The target was a DUF2188 domain-containing protein: MKKKLDDVWTVVYKDHDEEPMAFSYYSKTDAEIAKQTIEKSNGTQLVNEKEEVVGHIHLDWVYLIQGRLIKTD

The starting binder was a nanobody: QVQLQESGGGLVQAGGSLRLSCAASGTTLRIYDVGWYRQAPGKEREFVATISRGGSTNYADSVKGRFTISRDNAKNTVYLQMNSLKPEDTAVYYCAVSFPLRPSGSYALYYWGQGTQVTVSS

In silico complex, binder last:
């Protein structure tokens, strides 16, 4: 019997000097909040775990896409 | 729009315990890393504890073994259980949410609470 597929909602974004990143959520609402959070971070300071400023966010793009999580067991 | 509200502070004798709460409105804490920070009079704000979106925790050395951070995503709340309190723990405690944006774990702190006073008497 094939495992049930879980729909996920993935926020994918490109910080200018970094490789693209993604976060996936089971809740579309959570993904929408995450997308807005990432968009609002544009132009803000980044800090490391010591709270030292290490750069600024410069977003080239942010997308929300629907996907499926395929569980294999 | 997003608001964080700390509660649970107060006056306690050394050796006692307090549990702080950080309740969020206008967002879901499930998507954020959440941290506790504190600032004593005349000192800079210092890191206390964090809990990641995935539940991983990290603590400052000065509180390790005495404080426990936890989250209840259903209640949209993060807690700091503070045991074996010392006068040195006296400070205003703040919660803050962050969102790591780079593979290095670098983040922006987006929202801060108003703070709750903890006073530990000797």
């Amino acid at each position: 019997m094939k495992k049930k597929l879980d729909d996920v909602w993935t926020v994918v974004y490109k910080d200018h000097d970094e490789e693209p990143m993604a976060f996936s959520y089971y809740s579309k609402t959570d993904a929408e909040i995450a997308k807005q959070t990432i968009e609002k971070s544009n132009g803000t300071q980044l800090v490391n775990e010591k709270e030292e400023v290490v750069g600024h966010i410069h977003l080239d793009w942010v997308y929300l896409i629907q996907g499926r999580l395929i569980k294999t067991d | 729009q997003v608001q964080l509200q700390e509660s649970g502070g107060g006056l306690v004798q050394a050796g006692g315990s307090l549990r702080l709460s950080c309740a969020a409105s206008g967002t879901t804490l499930r998507i954020y890393d959440v941290g506790w920070y504190r600032q004593a009079p005349g000192k800079e704000r210092e890191f206390v504890a964090t809990i990641s979106r995935g539940g991983s925790t990290n603590y400052a050395d000065s509180v390790k073994g005495r404080f426990t951070i936890s989250r209840d995503n259903a209640k949209n709340t993060v807690y700091l259980q503070m045991n074996s309190l010392k006068p040195e723990d006296t400070a205003v405690y703040y919660c803050a949410v962050s969102f790591p944006l780079r593979p290095s774990g670098s983040y922006a702190l987006y929202y801060w609470g108003q703070g709750t006073q903890v006073t530990v008497s000797s």

The site combined a helical face of the target (D30 to S41) with strand residues, including Y13, M21, F23, L46 and V47, and a loop from N48 to E51. The nanobody's CDR1 lay against the helix, while CDR3 reached across both helix and strands. Numbering is sequential along each chain, rather than by an antibody scheme.

All structures and outcomes here were computed, and none was tested experimentally. Each design was made from, and compared with, the best one so far, called the parent.

## Design 1: Y110E

With Y110E, the nanobody was predicted to bind about as well as before. Y110, in CDR3, had rested on T37 and S41 of the target helix, whereas glutamate found no lasting partner. Other contacts shifted: binder Y32 lost its hydrogen bond to target T37, while binder L109 settled against that residue. Such exchanges may have evened out, and the parent was retained.

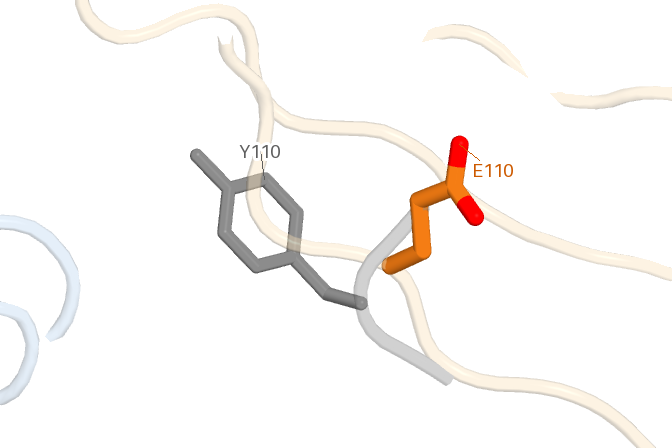
Y110E, with the old binder laid onto the new pose, the old side chain gray and the new orange; target residues, blue in close-ups, were too distant to draw. Throughout, dashed lines are the polar contacts of just the one model drawn; the description keeps to bonds found in a majority of the models.

## Design 2: F99L/P103R/S106P

The modelled affinity of F99L/P103R/S106P was lower than the parent's. In the parent's CDR3, F99 had fitted against target F23, A34, T37 and I38, P103 against target M21, and S106 against target L46. The variant could not be placed reliably, so its contacts were unknown. Leucine might have filled the space between helix and strand less well than the ring, but no single substitution could be blamed.

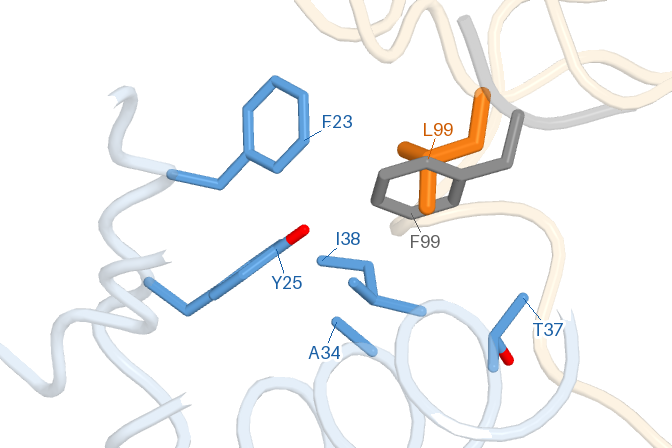
F99L, with target F23, Y25, A34, T37 and I38.

## Design 3: F99L/S106P/A108P

F99L/S106P/A108P was expected to bind less tightly than the parent. Besides changing F99 and S106 again, it replaced CDR3 residue A108, which had only grazed target T44, Q45 and L46. No dependable binding arrangement emerged. Loss of the aromatic ring remained a suspect, although the added prolines could also have restricted the loop's backbone unfavorably.

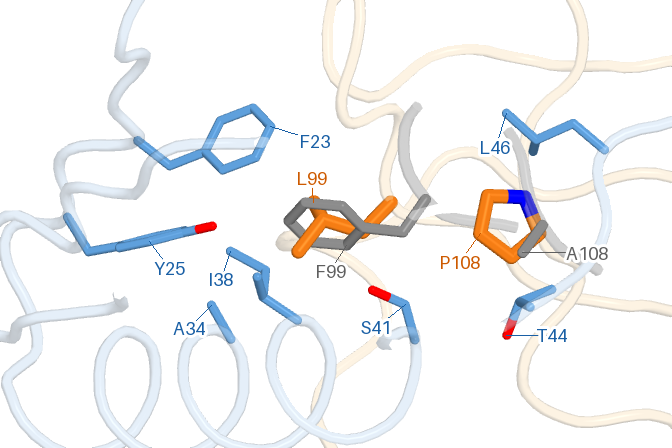
F99L and A108P, with target residues including F23, A34, I38, T44 and L46.

## Design 4: Y107I

As for Y107I, the nanobody ended up with weaker predicted binding. Y107, in CDR3, had lain against target V47 and formed a backbone-to-backbone hydrogen bond with it. Isoleucine can make the same backbone bond in principle, so the cost may have come from its branched shape or the missing ring. The variant's position on the target was too uncertain to tell.

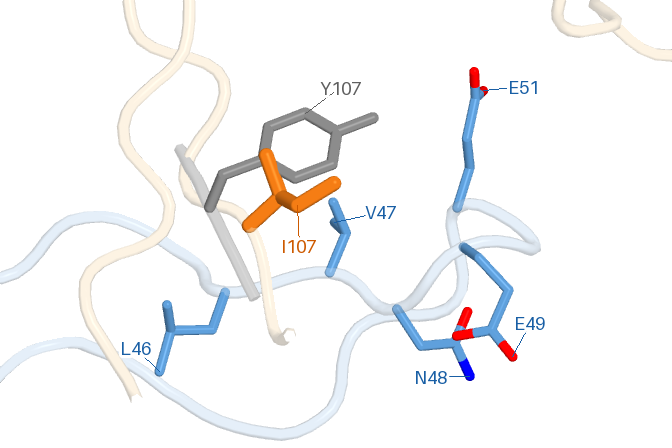
Y107I, with target L46, V47, N48, E49 and E51.

## Design 5: P103F

The computed affinity of P103F was about the same as the parent's. Proline and phenylalanine at this CDR3 position both leaned on target M21. Either offers a nonpolar surface suited to methionine, and the larger ring found no additional partner. The substitution was not kept.

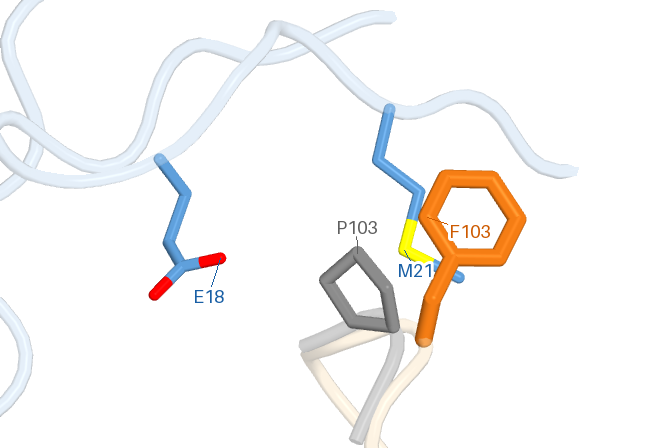
P103F, with target E18 and M21.

## Design 6: L101A/A108L/Y111V

L101A/A108L/Y111V was predicted to hold the target less tightly than the parent did. Within CDR3, L101 had nestled among target Y13, I38, L46 and I57, with its backbone hydrogen-bonded to Y13. Binder A108 had been marginal, and Y111 had only brushed target K40. Shortening the leucine plausibly left that hydrophobic patch unfilled, but the variant gave no trustworthy pose and L101A was not tested separately.

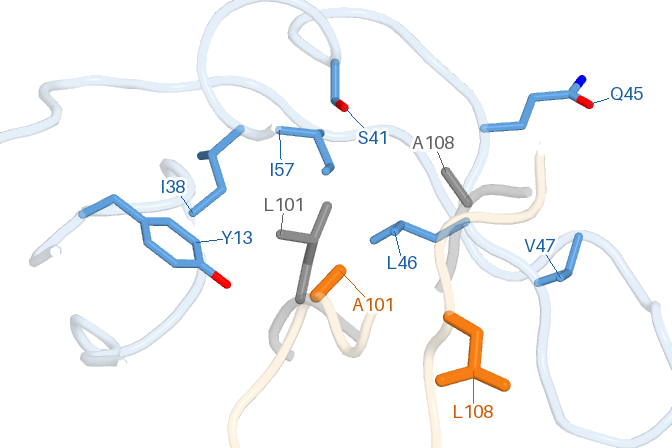
L101A and A108L, with target residues including Y13, I38, Q45, L46 and I57.

## Design 7: Y110D

With Y110D, modelled binding ended up worse. The ring that had covered target T37 and S41 was gone, and the complex could not be modelled with confidence. Because glutamate had been tolerated here, negative charge alone was an unlikely explanation. The shorter aspartate, with its charge nearer the backbone, may have suited the loop less well.

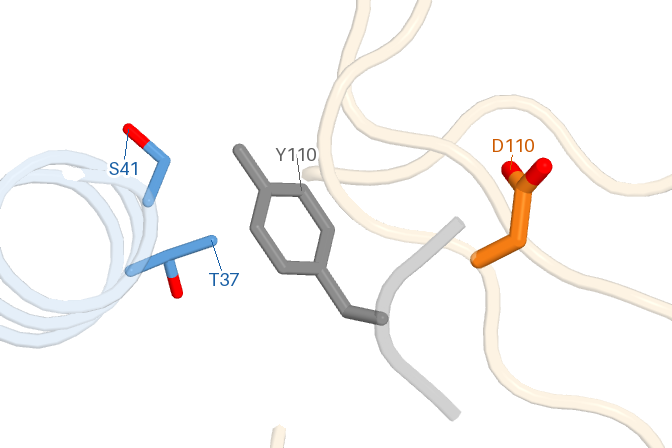
Y110D, with target T37 and S41.

## Design 8: R53S/P103R/S106P

The predicted affinity of R53S/P103R/S106P roughly matched that of the parent, which stayed in place. In CDR2, serine gave up the contact R53 had made with target F23, while binder P100 gained one there. R103 still lay on target M21, and P106 reached target V54 as well as L46. P103R/S106P had also appeared in design 2, which strengthened the suspicion of F99L, although compensation by R53S could not be excluded.

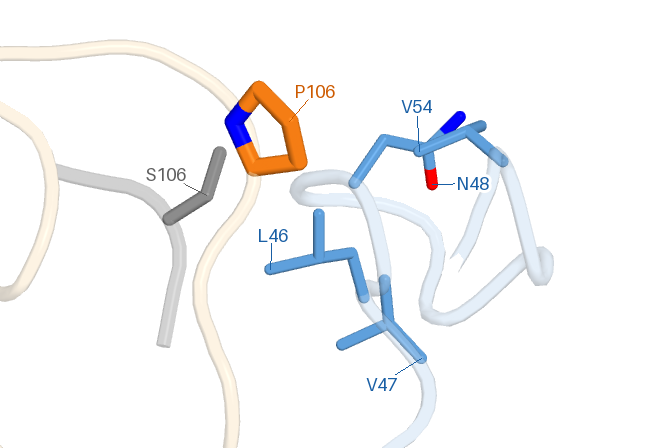
S106P, with target L46, V47, N48 and V54.

## Design 9: S106A

Taken alone, S106A was expected to bind more tightly than the parent. Serine had sat against target L46, whereas alanine only skimmed target L46, V47 and V54. Extra packing therefore did not explain the gain. Removing a hydroxyl from these nonpolar surroundings may have lowered the cost of shedding water. This design became the parent.

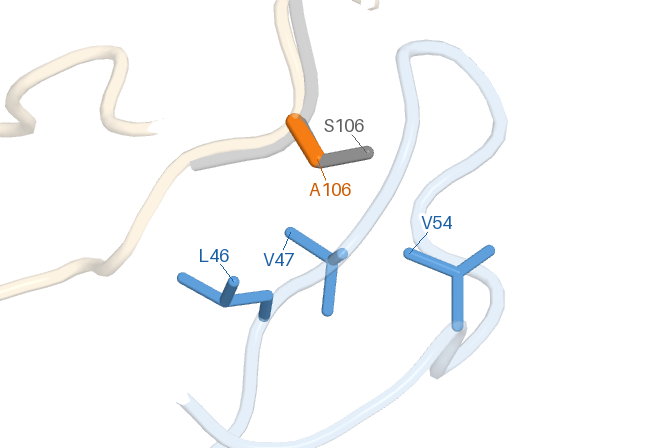
S106A, with target L46, V47 and V54.

## Design 10: G105E

As for G105E, predicted binding ended up weaker. G105, in CDR3, had made no persistent contact, and glutamate brought a negative charge close to target E49. Although binder A106 now pressed on target L46, binder L101 lost that residue, and Y110 came away from target T37 and S41. Repulsion or the loss of glycine's flexibility may have displaced the loop in this parent.

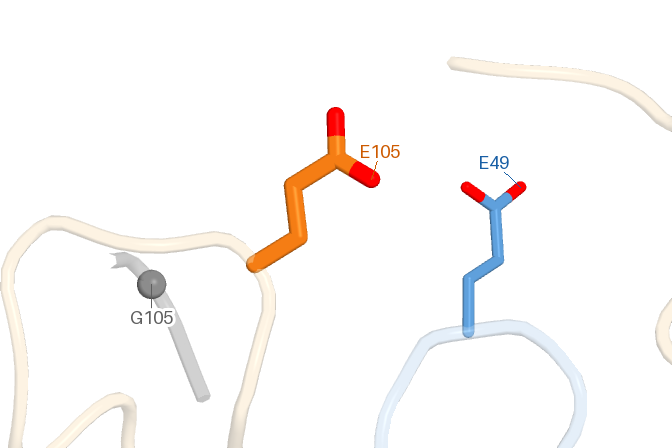
G105E, with target E49.

## Design 11: Y110L

The computed affinity of Y110L was higher than the parent's. In that parent, tyrosine had touched target T37 and S41 and hydrogen-bonded to the T37 backbone. Leucine kept only the S41 contact, while framework F47 came against target E51 and binder Y111 lost a hydrogen bond to target K40. The contacts offered no clear explanation, though a compact nonpolar side chain may have fitted more easily beside the helix. Y110L was carried forward with S106A.

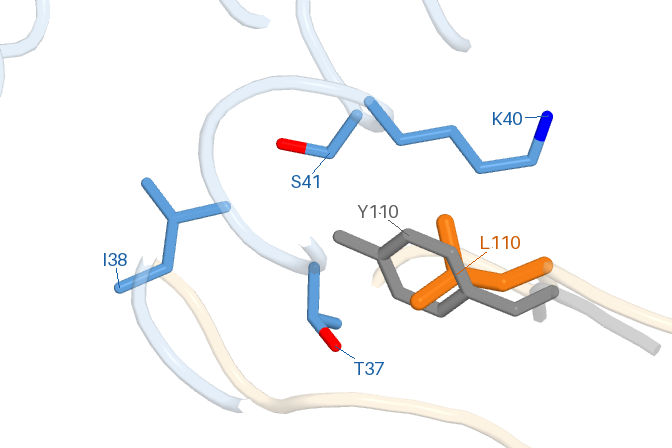
Y110L, with target T37, I38, K40 and S41.

## Design 12: G105E

Added alone to the S106A/Y110L parent, G105E was predicted to bind far less tightly. Where glycine had lacked a stable partner, glutamate merely grazed target V47. Binder L101 again lost target L46, and framework F47 lost target E51. No close approach to target E49 appeared this time, so disturbed loop packing fitted both attempts better than repulsion alone.

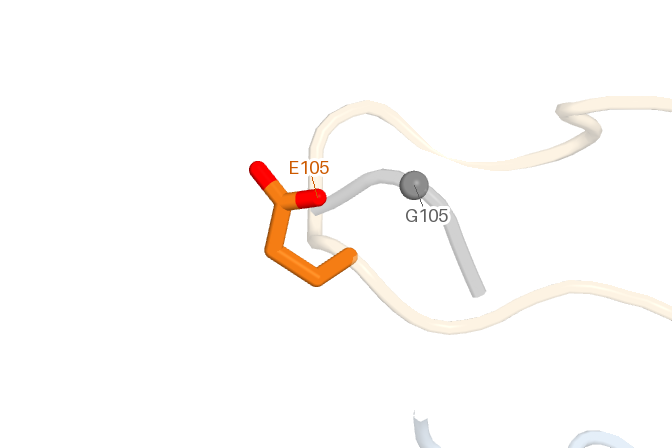
G105E, with no target residue near enough to draw.

## Design 13: S98L

With S98L, the nanobody ended up binding better in the prediction. Neither serine nor leucine at this CDR3 position made sustained contact with the target. Elsewhere, framework Y37 gained packing on target E49 and a hydrogen bond to its backbone, and framework R45 formed a salt bridge with target E51. Some contacts lapsed, including binder L110 with target S41. Leucine may have acted indirectly, adjusting how CDR3 and the framework met the target. It joined the parent.

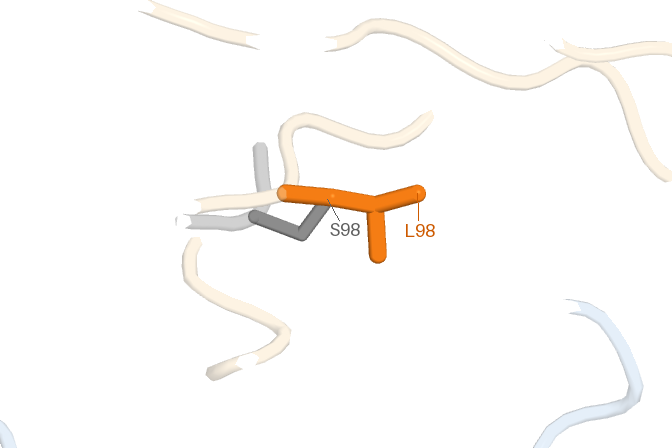
S98L, with no target residue near enough to draw.

## Design 14: R53S/P103M/G105E

The modelled affinity of R53S/P103M/G105E was higher than the parent's. As in design 8, binder position 53 released target F23 and P100 took it up. Methionine preserved proline's nonpolar contact with target M21. G105 had only brushed target V47 and N48, but E105 lay against target N48 and E49 and hydrogen-bonded to the E49 backbone, despite the nearby like charge.

S98L or the accompanying substitutions may have let glutamate find a seat it had previously lacked. The gain could not be assigned to any one change, and all three were carried forward.

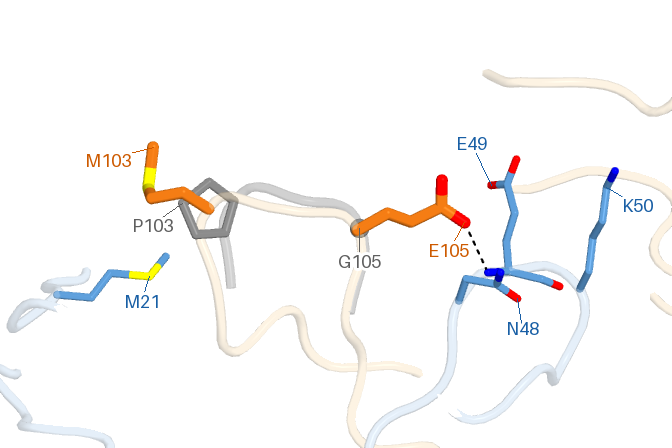
G105E and P103M, with target M21, N48, E49 and K50.

## Design 15: A106F

On its own, A106F was expected to bind far less tightly than the parent. Alanine had rested on target L46, and phenylalanine extended that contact to target V54. However, binder L101, M103 and E105 lost their packing on target Y13, M21 and N48, respectively. The ring matched the local hydrophobic chemistry, but its bulk probably pushed the rest of CDR3 out of position.

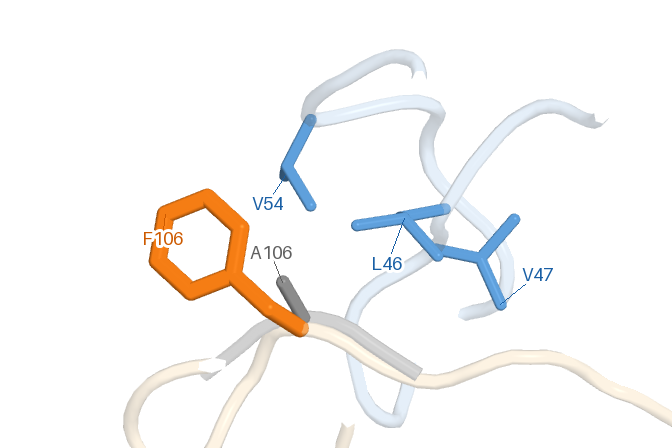
A106F, with target L46, V47 and V54.

## Design 16: A106R

As for A106R, predicted binding ended up far worse. Arginine exchanged alanine's contact with target L46 for one with V54 and a salt bridge to target E18. Meanwhile, binder P100, L101 and E105 lost their packing on target F23, Y13 and N48, respectively. As with phenylalanine, a large side chain seemed to gain local contacts at the expense of its neighbors.

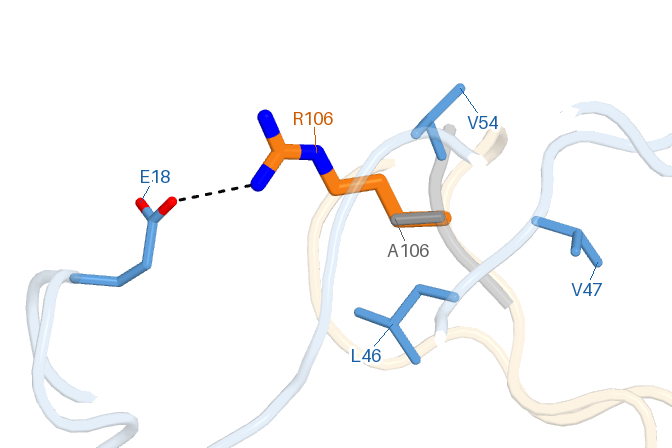
A106R, with target E18, L46, V47 and V54.

## The final design and what the target wants

The best design was that of round 14, carrying R53S/S98L/P103M/G105E/S106A/Y110L: QVQLQESGGGLVQAGGSLRLSCAASGTTLRIYDVGWYRQAPGKEREFVATISSGGSTNYADSVKGRFTISRDNAKNTVYLQMNSLKPEDTAVYYCAVLFPLRMSEAYALLYWGQGTQVTVSS

It was predicted to bind far better than the starting nanobody, and its interface was modelled with confidence.

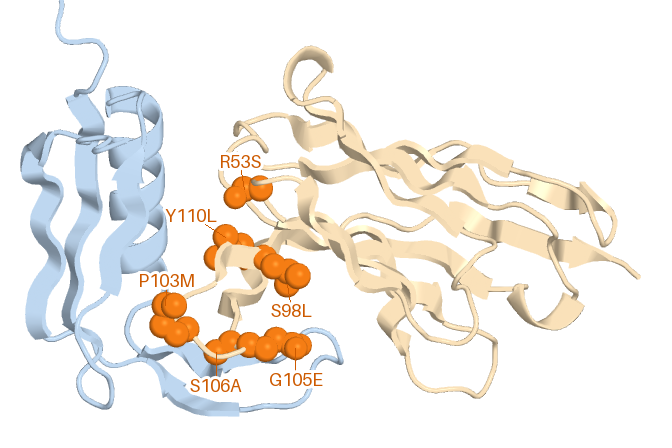
The final complex, with the target pale blue, the binder pale orange and side chains that differ from the start as orange spheres.

The predictions favored a hydrophobic center in CDR3, with aromatic F99 between target F23 and the helix, and aliphatic L101 among target Y13, I38, L46 and I57. Both were changed only in combinations. Binder Y107 paired with the backbone of target V47, while I31 and Y32 covered the helix. Around them, arginines met target acids: R30 with D30, R102 with D15 and E18, and R45 with E51. Polar binder residues Y37, T50 and N58 hydrogen-bonded to target E49.

Single substitutions favored a small alanine at binder position 106 and leucines at 98 and 110, while position 103 kept its contact with target M21 through varied side chains. The predictions argued against bulky residues at 106, isoleucine at 107, aspartate at 110, and combinations that shrank F99 or L101. Glutamate at 105 was disfavored when added alone, and appeared in an improved design only in a combination where it could hydrogen-bond to the target loop.